Biochemist: The target is the molybdopterin synthase sulfur carrier subunit from Rhabditina: MATPVEIRVRFFGKARELMACEETRATIPNTMSYQELKNLIFHELYIDLESIESACILAVDHTYLSDHSTVSLRPYSEVAIIPPLSGG

The starting binder is a nanobody, numbered sequentially along its chain: QVQLQESGGGLVQAGGSLRLSCAKSGRGYTVYGMGWFRQAPGKEREFVAAIRVVFGTTNYADSVKGRFTILRDKGMNTAYLQMNSLEPEDTAVYYCAALGQDYRTGGEEIFWGQGTQVTVSS

Predicted complex (target, then binder):
Amino acid sequence: MATPVEIRVRFFGKARELMACEETRATIPNTMSYQELKNLIFHELYIDLESIESACILAVDHTYLSDHSTVSLRPYSEVAIIPPLSGG
Amino acid sequence: QVQLQESGGGLVQAGGSLRLSCAKSGRGYTVYGMGWFRQAPGKEREFVAAIRVVFGTTNYADSVKGRFTILRDKGMNTAYLQMNSLEPEDTAVYYCAALGQDYRTGGEEIFWGQGTQVTVSS
């Protein structure tokens, strides 16, 4: 059974603009699927980001996640919300 | 700011059922809990039911356990209160509430809807 863990959530690029902040904290289950994490981020916790969900990549502690990943989090793990780099 | 809009109230005979809905909108807050409170004339507002949006944990007042169920849509900003086996003592204005945390400051705040009247006749 997953237990709650406090993490750091960092927003880059367009995500930072939509959130109007660079970092916040959240308490979420310490283990889940990648899809579960995406749902929490884009449809539960930070609904202002819903419009860019399909364009964003998530990373945990500087490691990019994929569709088949099981996400494991420790206290103060960094979850990064990374939209595509806009062309110039 | 979080905005809440209740619907589904009305008049029902004892033993009947109603389903209340609460639509949440607005930006700038993480909402980690939603719930229902009620206030009968001349009484204090009292807790009815709550659900945590991340873990799905539910809590109920003893007076409604087994009769009321709180639900929410996955991926949607709506909470529901299914009220079965209604009694005249359930007559009240029912308020939706949301527990929010400001994205930027971490400050916590409770947001309230306008209320919807439920009247249970004998």

Structural biologist: Nothing here comes from an assay; all structures and effects on binding are model predictions.

Biochemist: Is Val53Ile + Tyr103Met predicted to be good or bad for binding?

Structural biologist: Bad. Beforehand, the binder's Val53 grazes target Glu44, while Tyr103 in CDR3 rests against target Met19, Tyr46 and Asp48 and hydrogen-bonds through its backbone to Thr24. The variant has no reliable pose, and neither substitution can be blamed separately.

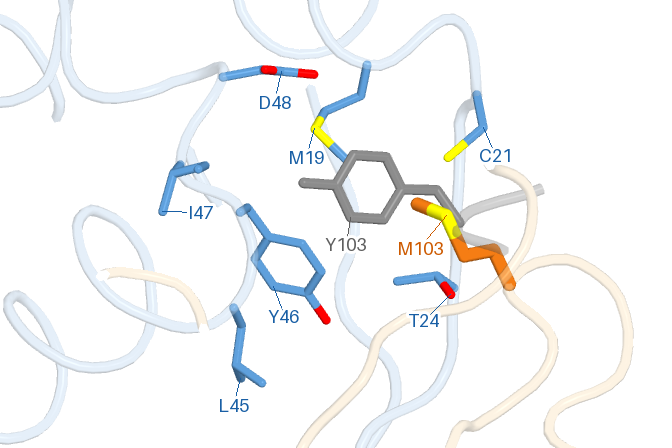
Tyr103Met near target Met19, Tyr46 and Asp48, with the old side chain gray, the new orange and target residues blue. These views use one predicted model apiece and draw its polar contacts as dashes; the text counts only contacts that most of the models share.

Biochemist: If the starting design acquires Tyr103Asp, which way does predicted binding move?

Structural biologist: Downward, most likely, and no convincing pose emerges. This design may depend on the ring's broad contact with the target, which a short, charged aspartate cannot supply.

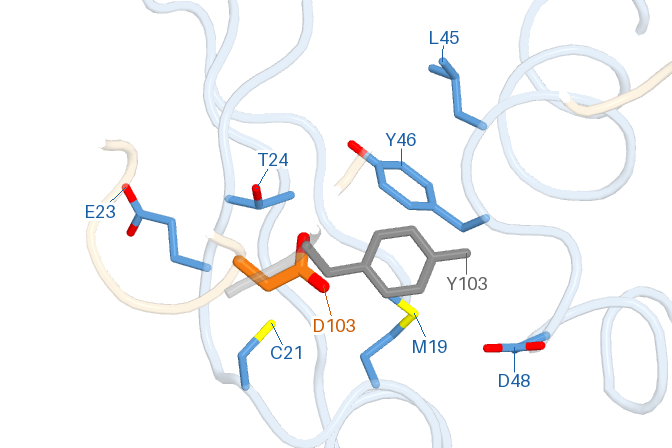
Tyr103Asp beside target Met19, Thr24 and Asp48.

Biochemist: Does Thr30Trp + Val53Lys help or harm modelled binding?

Structural biologist: It harms. Thr30 in CDR1 sits against target Leu45 and hydrogen-bonds to its backbone. Tryptophan removes that hydroxyl and adds bulk, but with two substitutions and an uncertain pose, the cause stays open.

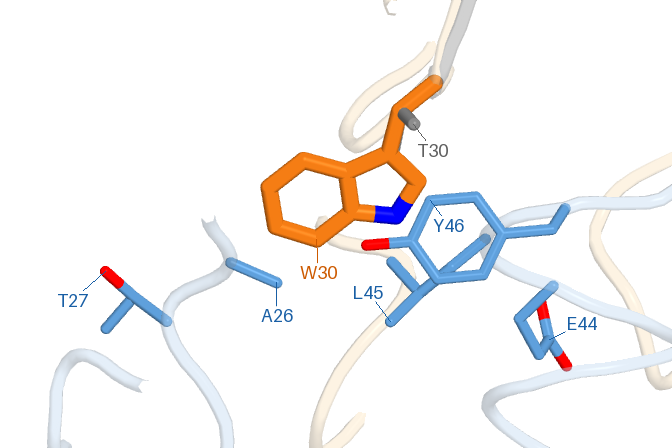
Thr30Trp laid onto the earlier pose, near target Leu45 and Tyr46.

Biochemist: True or false: Tyr103Asn is predicted to bind less tightly than the starting design.

Structural biologist: True, and its placement is unreliable. Asparagine is neutral, so aspartate's charge is probably not the whole problem; losing the ring could explain both results.

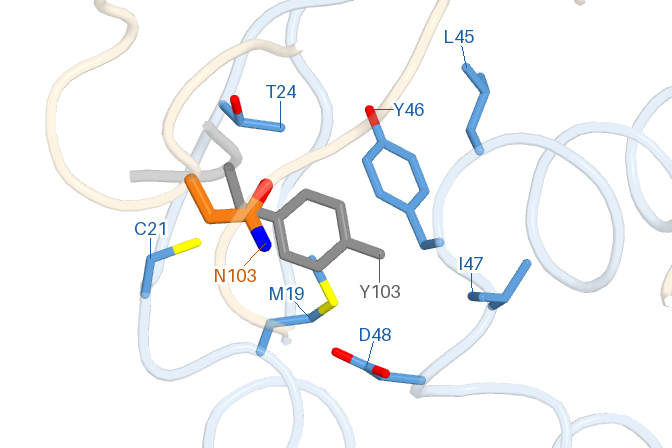
Tyr103Asn near target Met19, Tyr46 and Asp48.

Biochemist: Good or bad in the predictions: Tyr29Leu + Arg104Gly?

Structural biologist: Bad. The binder's Tyr29 only brushes target Leu45, and Arg104 leans on target Ala20. Glycine removes that side chain and may loosen CDR3, though there is no dependable pose to check.

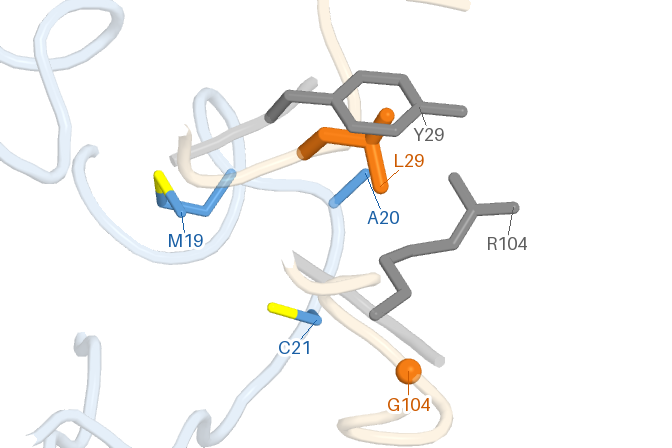
Arg104Gly and Tyr29Leu, with target Met19, Ala20 and Cys21.

Biochemist: With Gly26Lys + Thr30Leu + Arg104Gln, where is binding expected to go?

Structural biologist: Down, with no settled pose. The binder's Gly26 originally skims target Ile47. Thr30's hydroxyl and Arg104's charge disappear again, so either might matter, but neither is tested alone.

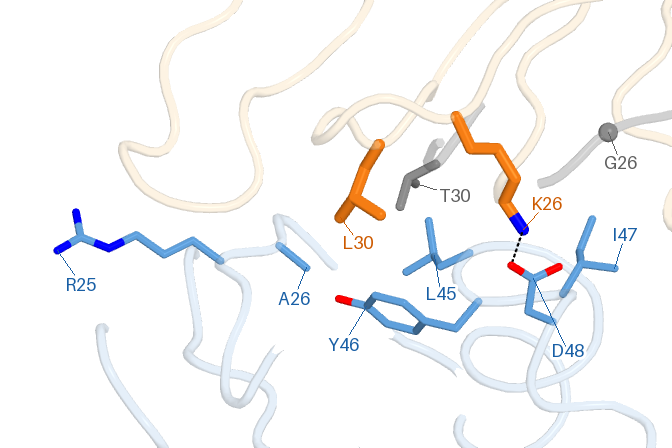
Thr30Leu and Gly26Lys near target Leu45, Ile47 and Asp48.

Biochemist: Plainly, does Arg52Glu + Gly106Asn help or harm predicted binding?

Structural biologist: It helps, making this the best design so far. Position 52 has no lasting target contact either way. Unlike glycine, Asn106 hydrogen-bonds to target Thr24 and the Arg25 backbone, and lies against Arg25. An amide suits a strand's exposed polar groups, although the two substitutions share the credit. Elsewhere, binder Arg27, Tyr32 and Lys74 gain contacts with target Leu18, Leu45 and His43 respectively, while Phe55 leaves target Ile28.

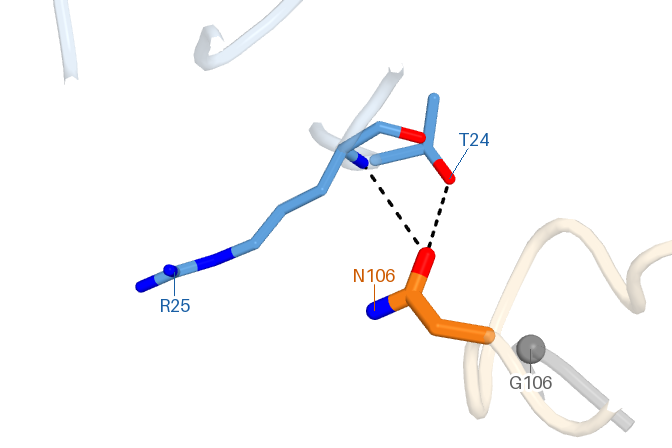
Gly106Asn beside target Thr24 and Arg25.

Biochemist: True or false: adding Tyr103Asp + Gly107Lys weakens that design's computed binding.

Structural biologist: False; it is roughly equal, and the pair is not kept. Asp103 retains the backbone bond to target Thr24 but gives up the packing on Met19 and Tyr46. Position 107 makes no stable contact.

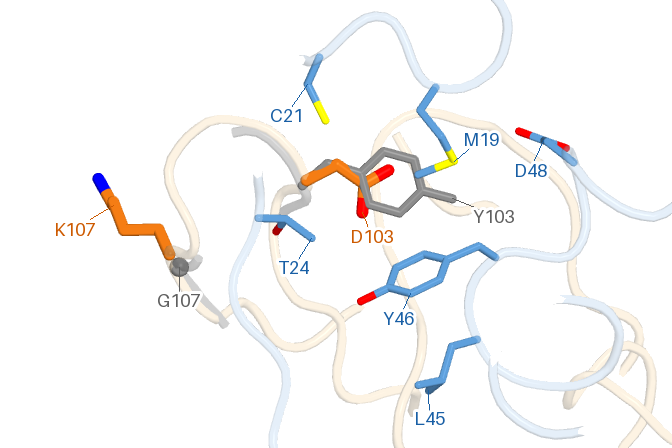
Tyr103Asp and Gly107Lys, with target Met19, Thr24 and Tyr46.

Biochemist: Is Gly107Lys alone good or bad for modelled binding?

Structural biologist: Good, and it is carried forward. Neither glycine nor lysine steadily touches the target, so contacts don't explain the gain. The result suggests that Tyr103Asp cancels this benefit in the previous round.

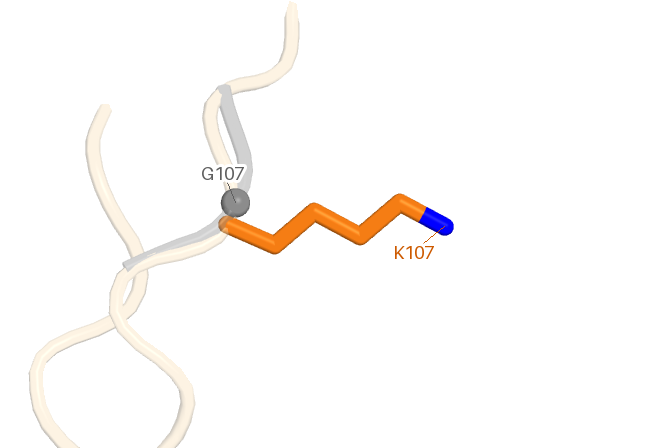
Gly107Lys, with no target residue close enough to draw.

Biochemist: If the best design so far takes Asp102Ser + Tyr103Asp, how does predicted binding move?

Structural biologist: Downward. Position 102 hardly reaches target Thr24 either way. Asp103 holds on to target Met19 and Thr24 but loses Tyr46. Binder Tyr32 also loses its bond to the target's Thr27 backbone, and Phe55 slips off target Ala2 and Thr3.

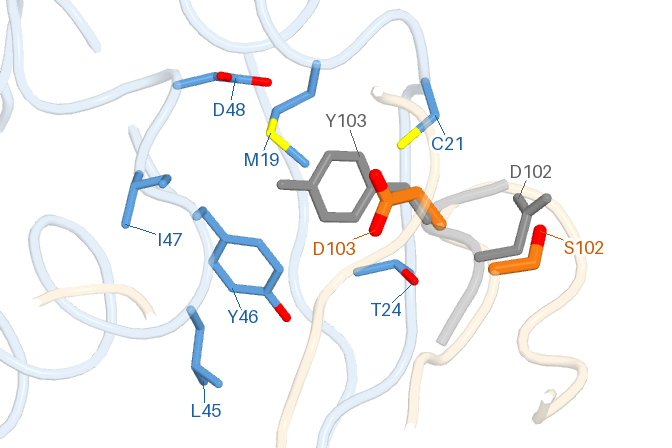
Tyr103Asp and Asp102Ser, with target Met19, Thr24 and Tyr46.

Biochemist: Is Phe55Ile + Asn106Gln expected to help or harm?

Structural biologist: It harms badly, leaving no credible pose. Phe55 in CDR2 covers target Ala2, Thr3, Pro4 and Pro29, and prolines pair well with aromatic rings. Isoleucine lacks that flat face, and glutamine may be too long for Asn106's hydrogen bonds. Either could be responsible.

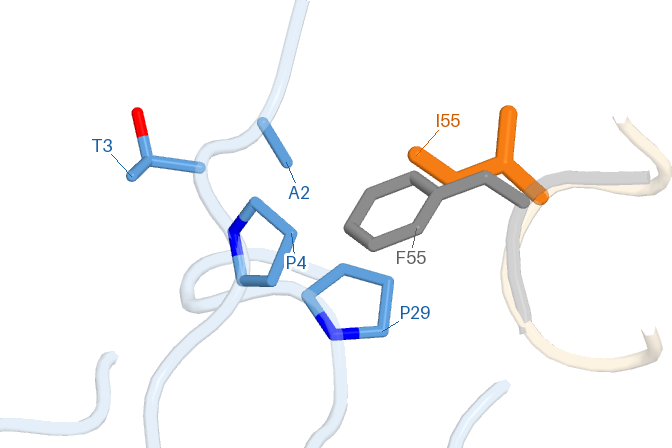
Phe55Ile near target Ala2, Thr3, Pro4 and Pro29.

Biochemist: True or false: Tyr32Leu + Asp102Ser lowers predicted affinity.

Structural biologist: False; it is about level, so neither is adopted. Leu32 loses tyrosine's contacts with target Thr27 and Leu45, and binder Phe55, Lys74 and Gln101 also shed contacts. New hydrogen bonds from binder Thr30 to the target's Leu45 backbone and from Tyr103 to target Asp48 may compensate.

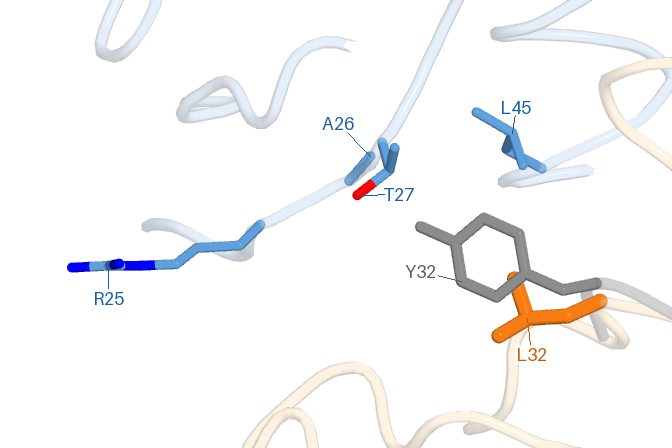
Tyr32Leu near target Thr27 and Leu45.

Biochemist: Good or bad for computed binding: Gly100Val + Tyr103Asp?

Structural biologist: Very bad, with no trustworthy pose. The binder's Gly100 has no regular target contact, but valine could restrict the shape of CDR3 just as Tyr103's packing is removed.

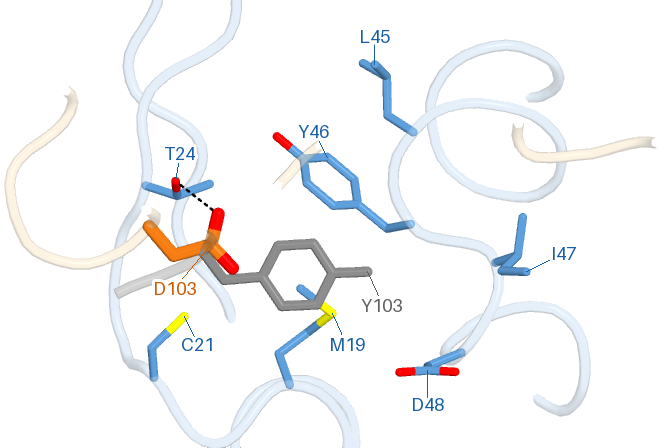
Tyr103Asp near target Met19, Tyr46 and Asp48.

Biochemist: Suppose the best design so far acquires Leu99Lys + Gly100Val + Tyr103Asp. Where does predicted binding go?

Structural biologist: Upward, and all three are kept. Only Leu99Lys separates this from the previous round, so it makes the difference in this combination. Yet neither Lys99 nor Val100 steadily contacts the target, so the effect may work through loop shape. Asp103 keeps just its backbone bond to target Thr24, and binder Tyr32 and Phe55 lose some contacts. In the framework, Arg72 gains a bond to the target's Glu44 backbone, and Lys74 a salt bridge to its side chain.

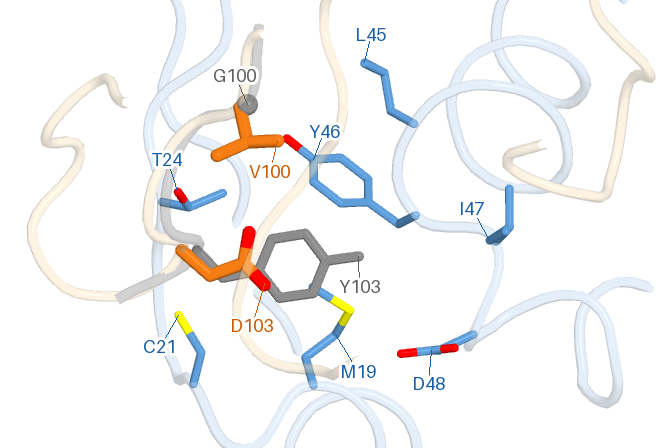
Tyr103Asp and Gly100Val, with target Met19, Thr24 and Tyr46.

Biochemist: Does Tyr32Leu + Asp103Tyr + Lys107Glu help or harm in the model?

Structural biologist: Neither, really, so the design stays as it is. Tyr103 regains target Met19, Tyr46 and Asp48, while Leu32 lets go of target Leu45, and position 107 still has no steady partner. Gains and losses may cancel.

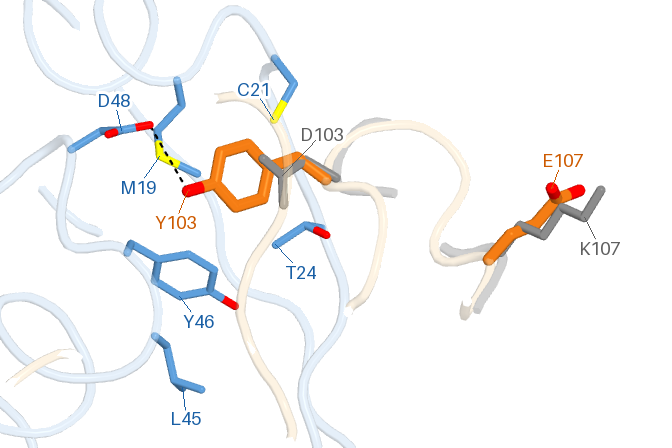
Asp103Tyr and Lys107Glu, with target Met19, Tyr46 and Asp48.

Biochemist: True or false: Tyr32Trp + Asp102Ser is predicted to bind less tightly than the best design so far.

Structural biologist: False; it is predicted to bind more tightly, and both are kept. Tyr32 here rests only on target Leu45, whereas the larger tryptophan also covers Ala26 and Thr27. Ser102 still just brushes target Thr24, so tryptophan is the likelier contributor, though it is not isolated. Binder Asp103 picks up target Met19, while Arg72 loses its bond to the Glu44 backbone.

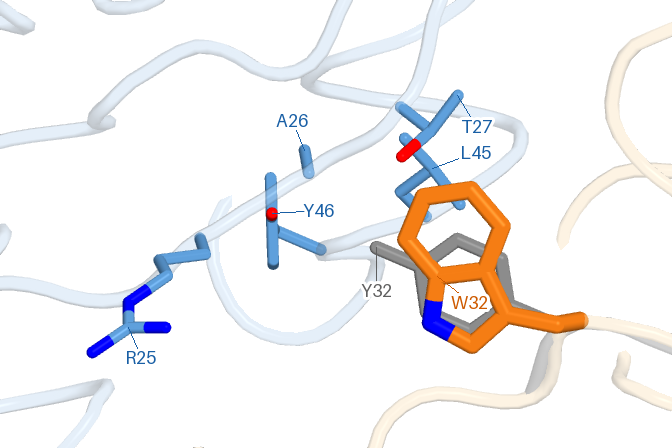
Tyr32Trp beside target Ala26, Thr27 and Leu45.

Biochemist: Which design is best overall?

Structural biologist: That one, predicted to bind far better than the start, with moderate confidence in its interface. It carries Tyr32Trp + Arg52Glu + Leu99Lys + Gly100Val + Asp102Ser + Tyr103Asp + Gly106Asn + Gly107Lys: QVQLQESGGGLVQAGGSLRLSCAKSGRGYTVWGMGWFRQAPGKEREFVAAIEVVFGTTNYADSVKGRFTILRDKGMNTAYLQMNSLEPEDTAVYYCAAKVQSDRTNKEEIFWGQGTQVTVSS

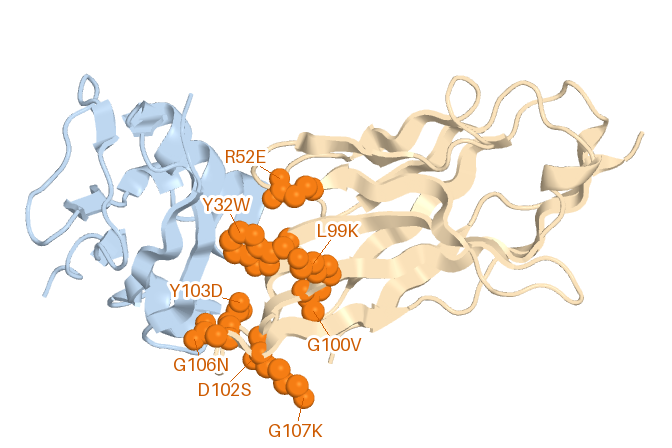
The final complex, with the target pale blue, the binder pale orange and side chains that differ from the start as orange spheres.

Biochemist: What does this target want from a binder?

Structural biologist: The predictions favor nonpolar cover from binder Trp32 over target Ala26, Thr27 and Leu45, from Val54 over Pro29, Leu40 and Leu45, and from Phe55 over Pro4 and Pro29. The target's Thr24 and Arg25 take hydrogen bonds from Asn106, Gln101 and the backbone at 103. Its acidic residues suit positive partners: Arg27 for Asp48, and Arg72 and Lys74 for Glu44. Lysines at binder positions 99 and 107 are favored in the settings tried, without steady contact.

The predictions argue against removing Tyr103's ring, or adding it to a Gly100Val change as aspartate, unless Lys99 comes too. They also suggest caution in replacing binder Thr30, Val53, Phe55, Arg104 or Asn106, although those setbacks all involve several substitutions at once.